Design review of a minibinder against a polymer-forming cytoskeletal protein

The target was a polymer-forming cytoskeletal protein from Atribacterota. The binding site covered several strands and their adjoining loops, and the binder was a helical miniprotein of 94 residues.

Target sequence: MSLIKSHESVKDVAILGDQTRLDGHYQGEGTVMIQGEFSGSIDSVNVIITRHGQSKAFIQAKNLEIWGTLAGFTHTEKVICRSSCRITGIIMSNGIAIEPGTTFEGGLTFPQTGDSGEK

Starting binder: SRKLRELSEEQQYIVRMFLKVFSKFIKGKIPKSKTERELRRLVRRLEDYLEESGIADDEFFKTKRRQIRRALDDGEFSLAFVNIQELMIKLFSQ

The predicted pose of the binder on its target:
């Protein structure tokens, strides 16, 4: 039985439970839900940091939704910072939605390599 | 008291340099010699930025620069990335 191949794989949901701490690098094509503590890096399609989730990570994703705490760099197509969210770091995203109540310390930028940078 | 702010064009360029080499490194798509070369180029750019900004003598940045250089000299690239990220976050979050 061949294990999952990238183009034929079922999109997975990976859940780091709220009583779990993980250090490492996650790479996948599905959704990662951080309910506990994560340190390291994440490369996935969707990342959700839940209200009690704590992430100290580099995050590369299409969609990032943050209810909890994030410290680090993010590179995404879209990020949503919910009202309970606390962020320290740098956000690079094509679309940023920040709800009232978000605590933010850091910088943001929009990706420019495929648009203004090439001009 | 902290506010969200947009990075300058120069800061964005440096962030993109970091992301390019980091993405290749975590995916295993770059040999060690190229990783070291690209990281040292990034560090040189950060050092130029610190000098141009007049804060190269700040103890935090001096300490981080030493930690980064030691990590690169020892071939500890994951440690170098961590320290570079911490430096950039402090530098560009103010």
């Amino acid at each position: 039985m061949s294990l999952i191949k990238s183009h034929e794989s079922v999109k997975d949901v990976a859940i780091l439970g709220d009583q779990t701490r993980l250090d490492g690098h996650y790479q996948g094509e599905g959704t990662v839900m951080i309910q506990g503590e994560f340190s390291g890096s994440i490369d996935s399609v969707n990342v959700i940091i839940t209200r009690h989730g704590q992430s100290k990570a580099f995050i590369q994703a299409k969609n990032l939704e943050i209810w909890g705490t994030l410290a680090g760099f993010t590179h995404t197509e879209k990020v949503i910072c919910r009202s309970s969210c606390r962020i320290t770091g740098i956000i690079m995203s094509n679309g940023i939605a920040i709800e009232p109540g978000t605590t933010f310390e850091g910088g943001l930028t929009f990706p420019q390599t495929g648009d203004s940078g090439e001009k | 008291s902290r506010k969200l702010r947009e990075l300058s064009e120069e800061q964005q360029y440096i962030v993109r340099m970091f992301l390019k080499v980091f993405s290749k490194f975590i995916k295993g798509k770059i040999p060690k010699s190229k990783t070291e070369r690209e990281l040292r180029r990034l560090v040189r750019r950060l050092e130029d930025y610190l000098e141009e900004s007049g804060i190269a003598d700040d103890e935090f940045f001096k300490t981080k620069r030493r930690q980064i250089r030691r990590a690169l000299d020892d071939g500890e690239f994951s440690l170098a990335f961590v320290n570079i990220q911490e430096l950039m976050i402090k530098l560009f979050s103010q």

All structures and effects on binding described here are plausible estimates from structure prediction, and none was measured.

In the starting model, the binder's N-terminal loop made backbone hydrogen bonds with target L108. Helix 1 lay across target F58, F73 and M92, with polar contacts at either end, and helix 4 rested against target G72, F73 and G89. Each variant was built on the current lead, the best design up to that point.

The binder with E9Y was predicted to match the starting design. Neither glutamate nor tyrosine at this helix 1 position kept a steady contact with the target, so the ring apparently had nothing to contribute. The mutation was not kept.

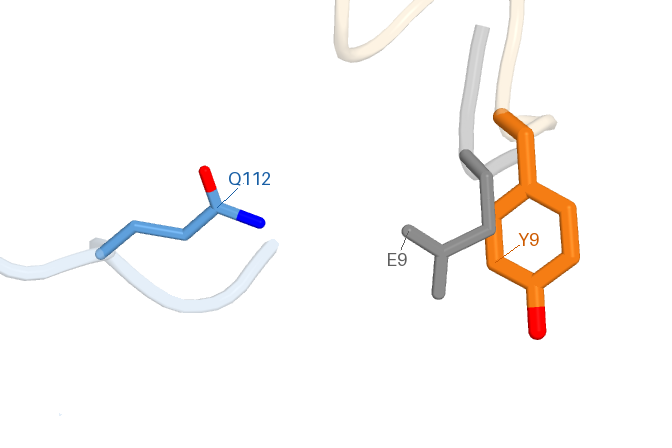
E9Y is shown near target Q112, with the old side chain gray, the new one orange and target residues blue. Here and below, any dashes link polar atoms that lie close in one sampled model; only those that persist from model to model count as bonds in the text.

With R5I and L19M together, affinity was expected to hold steady. Loop residue 5 bonded to target L108 through its backbone, which isoleucine could do as well as arginine. In helix 1, methionine kept leucine's contact with target M92 and also reached F58, F73 and H75. The wider contact brought the pair no net gain, and both were dropped.

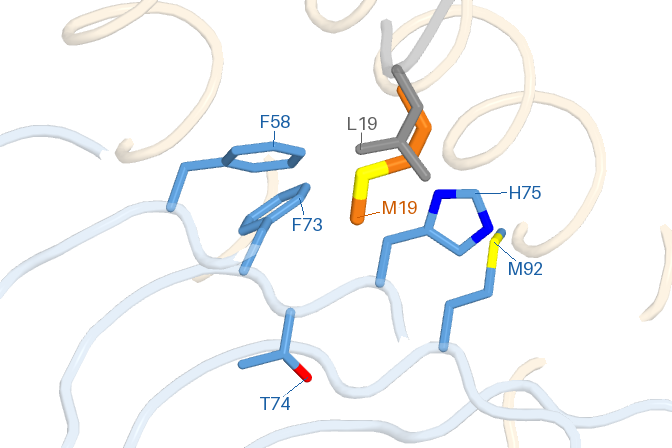
L19M is shown with target F58, F73, H75 and M92.

S93T made no difference to predicted binding. The serine in helix 4 had only grazed target G89 and E105 through G107, whereas threonine, with its extra methyl group, packed against G106. The starting design remained the current lead.

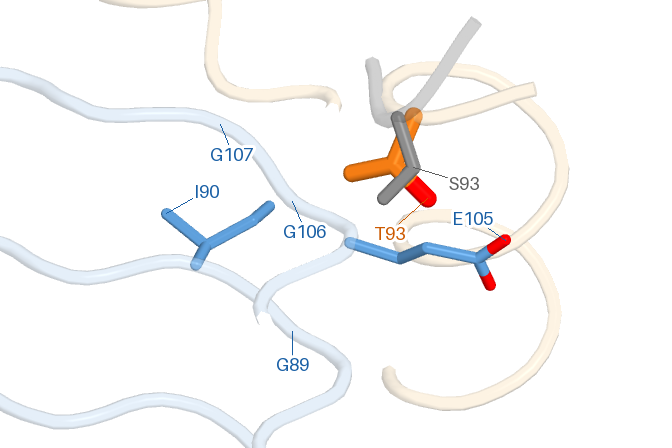
S93T is shown with target G89, I90 and G106.

The binder with Q12H was predicted to outbind the current lead, and replaced it. In helix 1, glutamine had hydrogen-bonded to target T109 and Q112. Histidine kept the bond and the packing at T109 but gave up Q112, and binder R16 lost its bond to the backbone of target F110. The more rigid ring may have suited T109, but the contacts alone did not explain the gain.

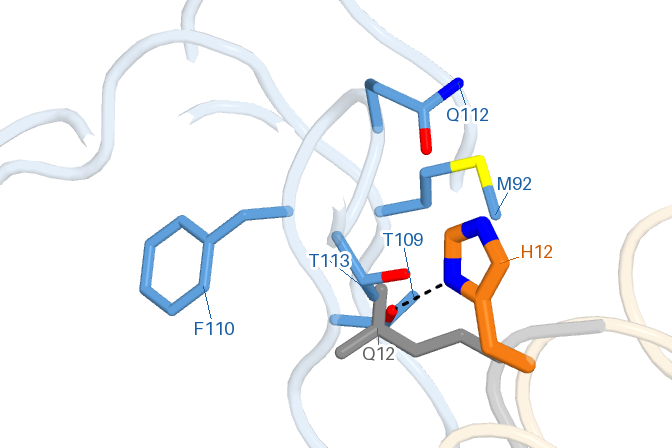
Q12H is shown with target T109, F110 and Q112.

When the binder carried R5K, its computed affinity stayed level, and arginine was retained. Both residues made the same backbone hydrogen bonds with target G106 and L108. As with isoleucine earlier, the main chain seemed to do the work here.

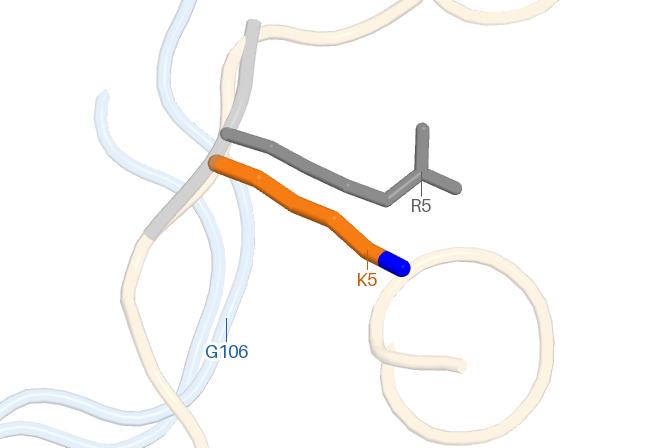
R5K is shown beside target G106.

E86Y made predicted binding weaker and was discarded. The glutamate in helix 4 had only brushed target K56, yet with tyrosine the binder could not be placed reliably. Losing a negative charge near that lysine may have mattered, although so faint a contact left the cause uncertain.

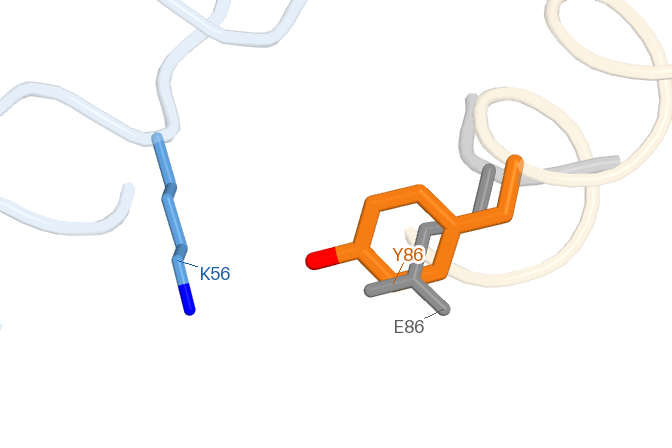
E86Y is shown beside target K56.

The binder with K3H, V15I and L19A was predicted to underperform the current lead. K3 had paired its backbone with target G106. In helix 1, V15 had touched target F73 and I90, and L19 had covered target F58, H75 and M92. The variant had no dependable binding position and was set aside. Crowding at position 15 and lost packing at position 19 were both plausible, but could not be separated from each other or from K3H.

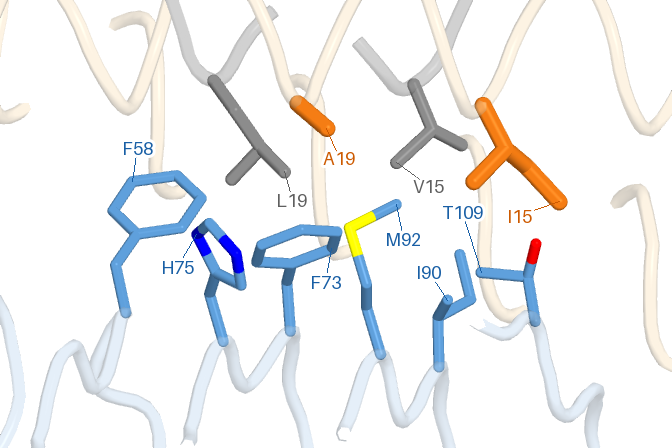
L19A and V15I are shown with target F58, F73, H75, I90 and M92.

With V15A and S93T, predicted affinity rose, and both were carried forward. Alanine kept the contact with target F73 and let go of I90, while threonine again met target G106. Along helix 1, F18 gained target F58, L19 gained target F73, and S23 formed a hydrogen bond to target Q60, although binder I89 lost target F73. Since S93T alone had been neutral in the starting design, V15A was the likelier cause, perhaps because a smaller side chain let the helix settle closer.

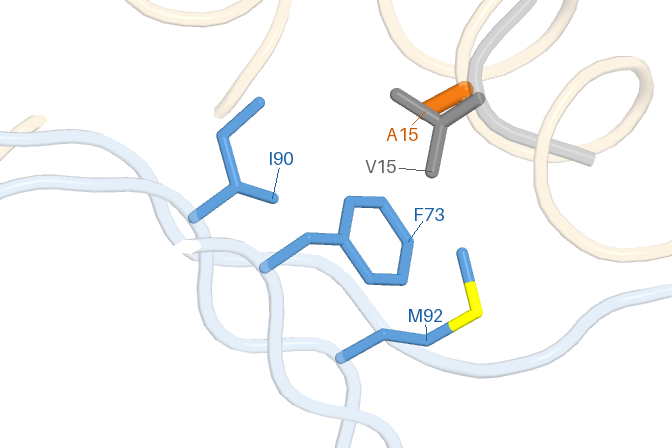
V15A is shown with target F73, I90 and M92.

K27R made modelled binding stronger and joined the current lead. The lysine, which formed a salt bridge with target D43 in the starting design, by now only skimmed target Q60. Arginine restored that bridge, probably helped by its reach and its broad guanidinium group. Elsewhere, binder R16 gained packing against target M92, and H12 lost its packing against target T109.

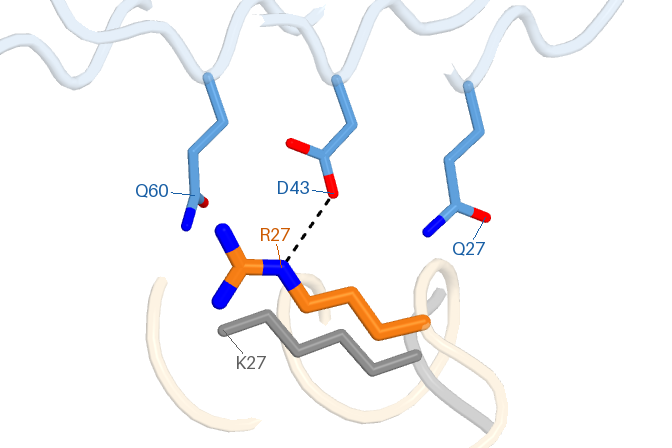
Binder mutation K27R is shown with target Q27, D43 and Q60.

The binder with A15K was predicted to fall far short of the current lead. Alanine had sat against target F73, and with lysine no reliable arrangement of the complex emerged. A long, charged side chain presumably could neither fit nor stay hydrated on this hydrophobic patch, and alanine stayed.

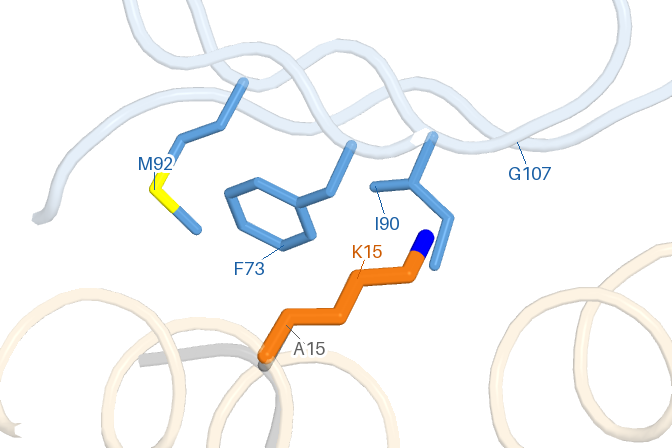
A15K, laid onto the earlier design's pose, is shown with target F73, I90 and M92.

When the binder carried F18M, its computed affinity fell. Phenylalanine in helix 1 had packed against both target F58 and F73. Methionine held neither steadily, and binder M88 also lost target F73. A flexible hydrophobic chain seemed a poor substitute for a flat ring against these two aromatics, and F18 was retained.

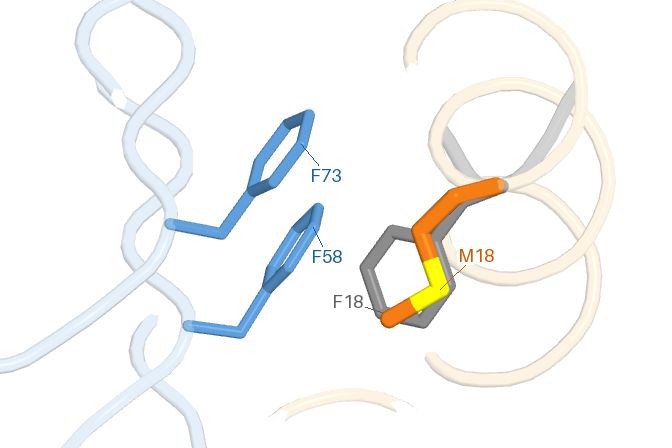
F18M is shown with target F58 and F73.

Together, F22I and I89W made predicted binding weaker, and neither was kept. Residue 22 in helix 1 still touched target F58. In helix 4, tryptophan kept target G89 and I90 but exchanged G72 for T88. Binder I26 gained target D43 and Q85 bonded to the backbone of target F58, while R16 lost target M92. Either the lost ring at position 22 or the added bulk at position 89 could have been responsible.

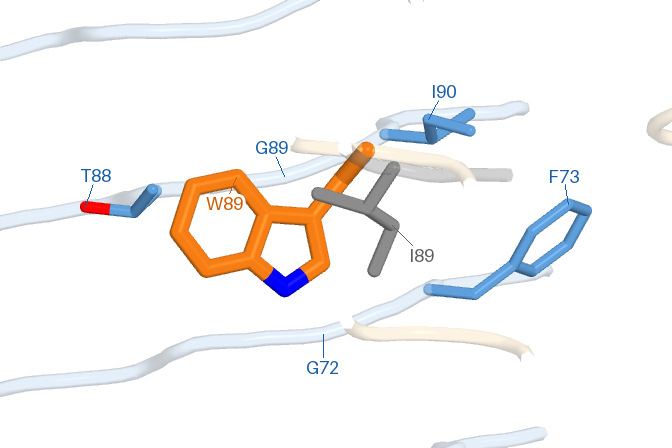
Binder mutation I89W is shown with target G72, T88, G89 and I90.

The binder with R2A matched the current lead in the prediction and was not adopted. Arginine in the N-terminal loop had packed against target T102 and bonded to its backbone. Alanine touched target F104 instead, and binder R16 picked up target Q112, suggesting that the T102 contact was replaceable.

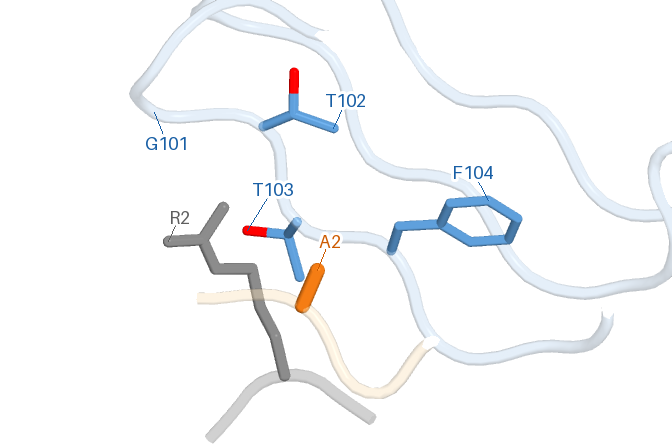
R2A is shown with target T102 and F104.

With A15Y, expected affinity fell sharply, and the variant was rejected. Where alanine had fitted against target F73, tyrosine left the binder without a trustworthy placement. An aromatic neighbor might seem to invite another ring, but this result and the lysine result both pointed to a lack of room.

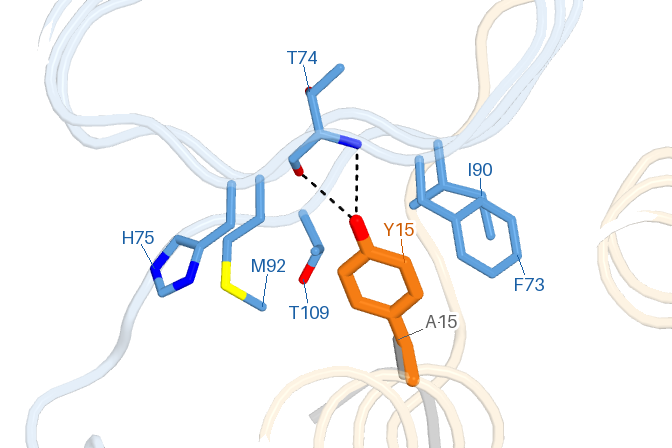
A15Y is shown with target F73, H75, I90 and M92.

L19V made computed binding stronger and was carried forward. Valine kept leucine's contacts with target F58, F73 and H75 and added M92. Binder Q85 gained hydrogen bonds to the backbone of target K56 and F73, and R16 moved from target M92 to D115. Against that, K3 lost its backbone bond to target G106, and M88 lost target I90. A compact side chain that still covered the patch may have seated both helices better.

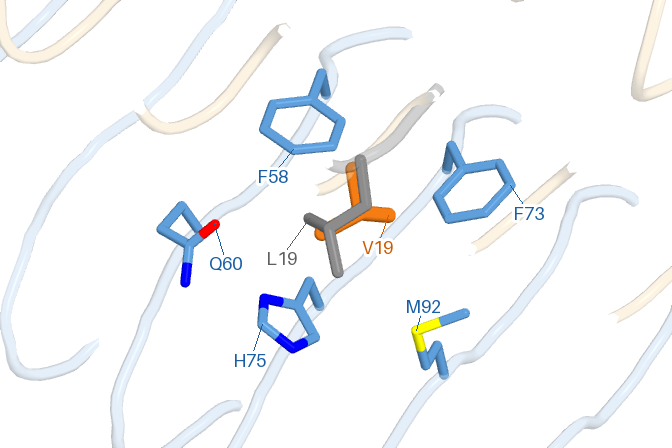
L19V is shown with target F58, F73, H75 and M92.

The binder with H12A was predicted to underperform the current lead, so histidine stayed. It had hydrogen-bonded to target T109 and packed against P111, whereas alanine scarcely reached T109. Binder A15 and V19 both lost target F73, and new contacts from L7, R16 and I89 did not compensate. The polar contact at position 12 probably helped hold helix 1 in place.

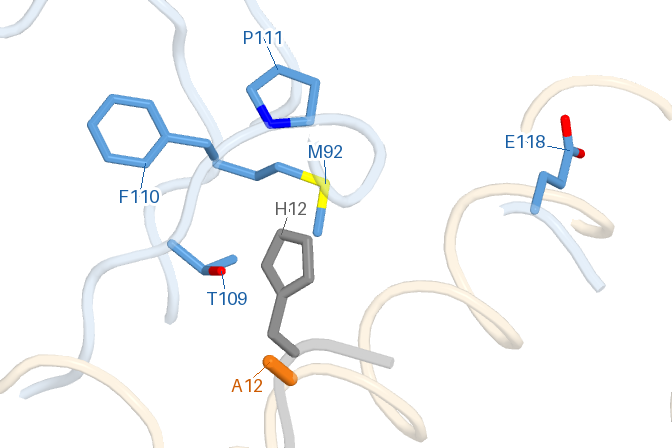
H12A is shown with target T109, F110 and P111.

When the binder carried I89K, its modelled affinity dropped, and the mutation was discarded. Isoleucine had packed against target G72, G89 and I90. Lysine kept only G89 and added a hydrogen bond to the backbone of target A71. That bond apparently did not repay the lost nonpolar packing.

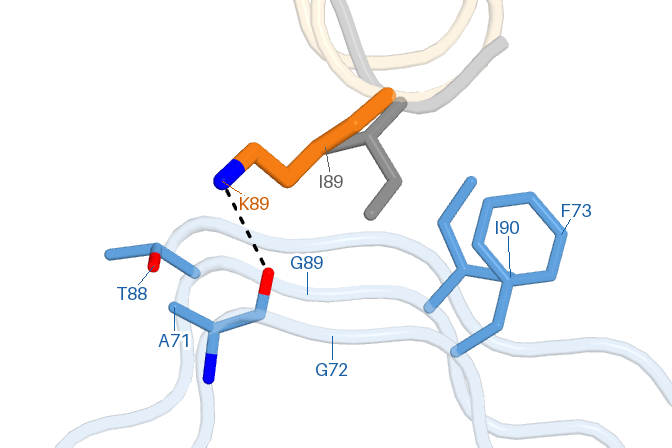
Binder mutation I89K is shown with target A71, G72, G89 and I90.

Combining L4V, E6V and I84V made predicted binding stronger, and all three entered the current lead. In the loop, V4 packed against target F104 and L108 just as leucine had, and residue 6 stayed in marginal contact with target L108. Residue 84 in helix 4 had no steady target contact before or after. Binder I89 regained target F73, but the contacts neither explained the gain well nor singled out one mutation.

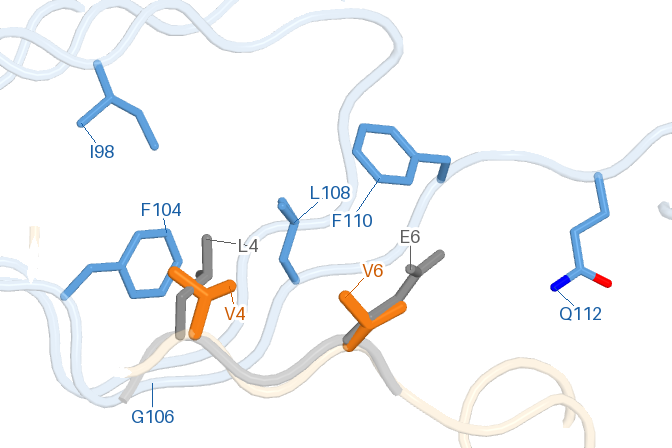
L4V and E6V are shown with target F104, L108 and F110.

The binder with L7E, V19I and K24M was predicted to underperform the current lead by a wide margin. L7 had packed against target G107 and T109 and paired its backbone with L108, all of which glutamate lost. Isoleucine at position 19 added target F58 and I90, while position 24 lost a faint contact with target E118. The binder shifted, gaining helix 1 contacts as K3 and V4 came away from the target. The detached loop made L7E the main suspect, though it was never tested alone.

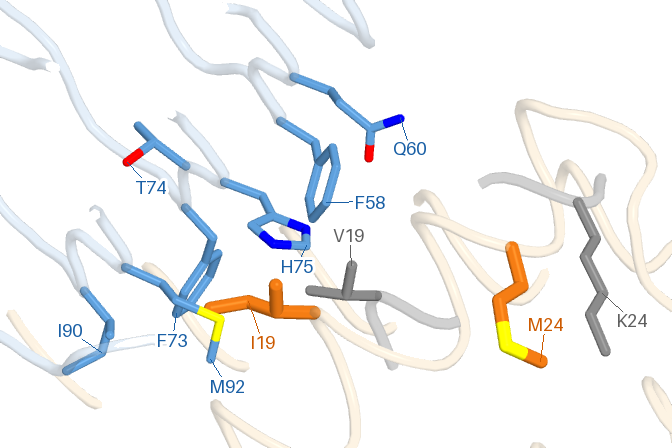
V19I and K24M are shown with target F58, F73, H75, I90 and M92.

The best design overall carried L4V, E6V, Q12H, V15A, L19V, K27R, I84V and S93T. It was predicted to bind far better than the starting design, with a confidently modelled interface.

Final binder: SRKVRVLSEEQHYIARMFVKVFSKFIRGKIPKSKTERELRRLVRRLEDYLEESGIADDEFFKTKRRQIRRALDDGEFSLAFVNVQELMIKLFTQ

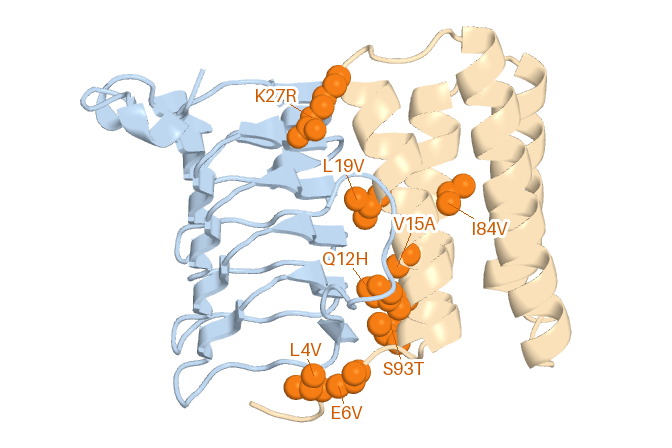
The final complex is shown with the target pale blue, the binder pale orange and the side chains that differ from the start as orange spheres.

The predictions favored a close fit of helix 1 over target F58, F73, H75 and M92. That meant alanine at binder position 15, an aromatic ring at 18 and a compact hydrophobic residue, valine, at 19, with F22 alongside. Polar contacts flanked this patch: histidine at 12 for target T109, serine at 23 for target Q60 and arginine at 27 for target D43. In helix 4, the favored design used Q85 to bond to the target backbone and isoleucine at 89 to cover target G72, F73, G89 and I90. Its N-terminal loop paired with the backbone of target F104, G106 and L108, supported by hydrophobic side chains at positions 4 and 7, while positions 2, 5 and 9 of the binder tolerated the changes tried.

The predictions strongly disfavored a large side chain at binder position 15. They also went against alanine at 12, methionine at 18, tyrosine at 86, lysine at 89 and, less certainly, a charge at 7. Extra bulk or extra contacts were no guarantee of better predicted binding, and at the center of this site a smaller side chain was sometimes the better fit.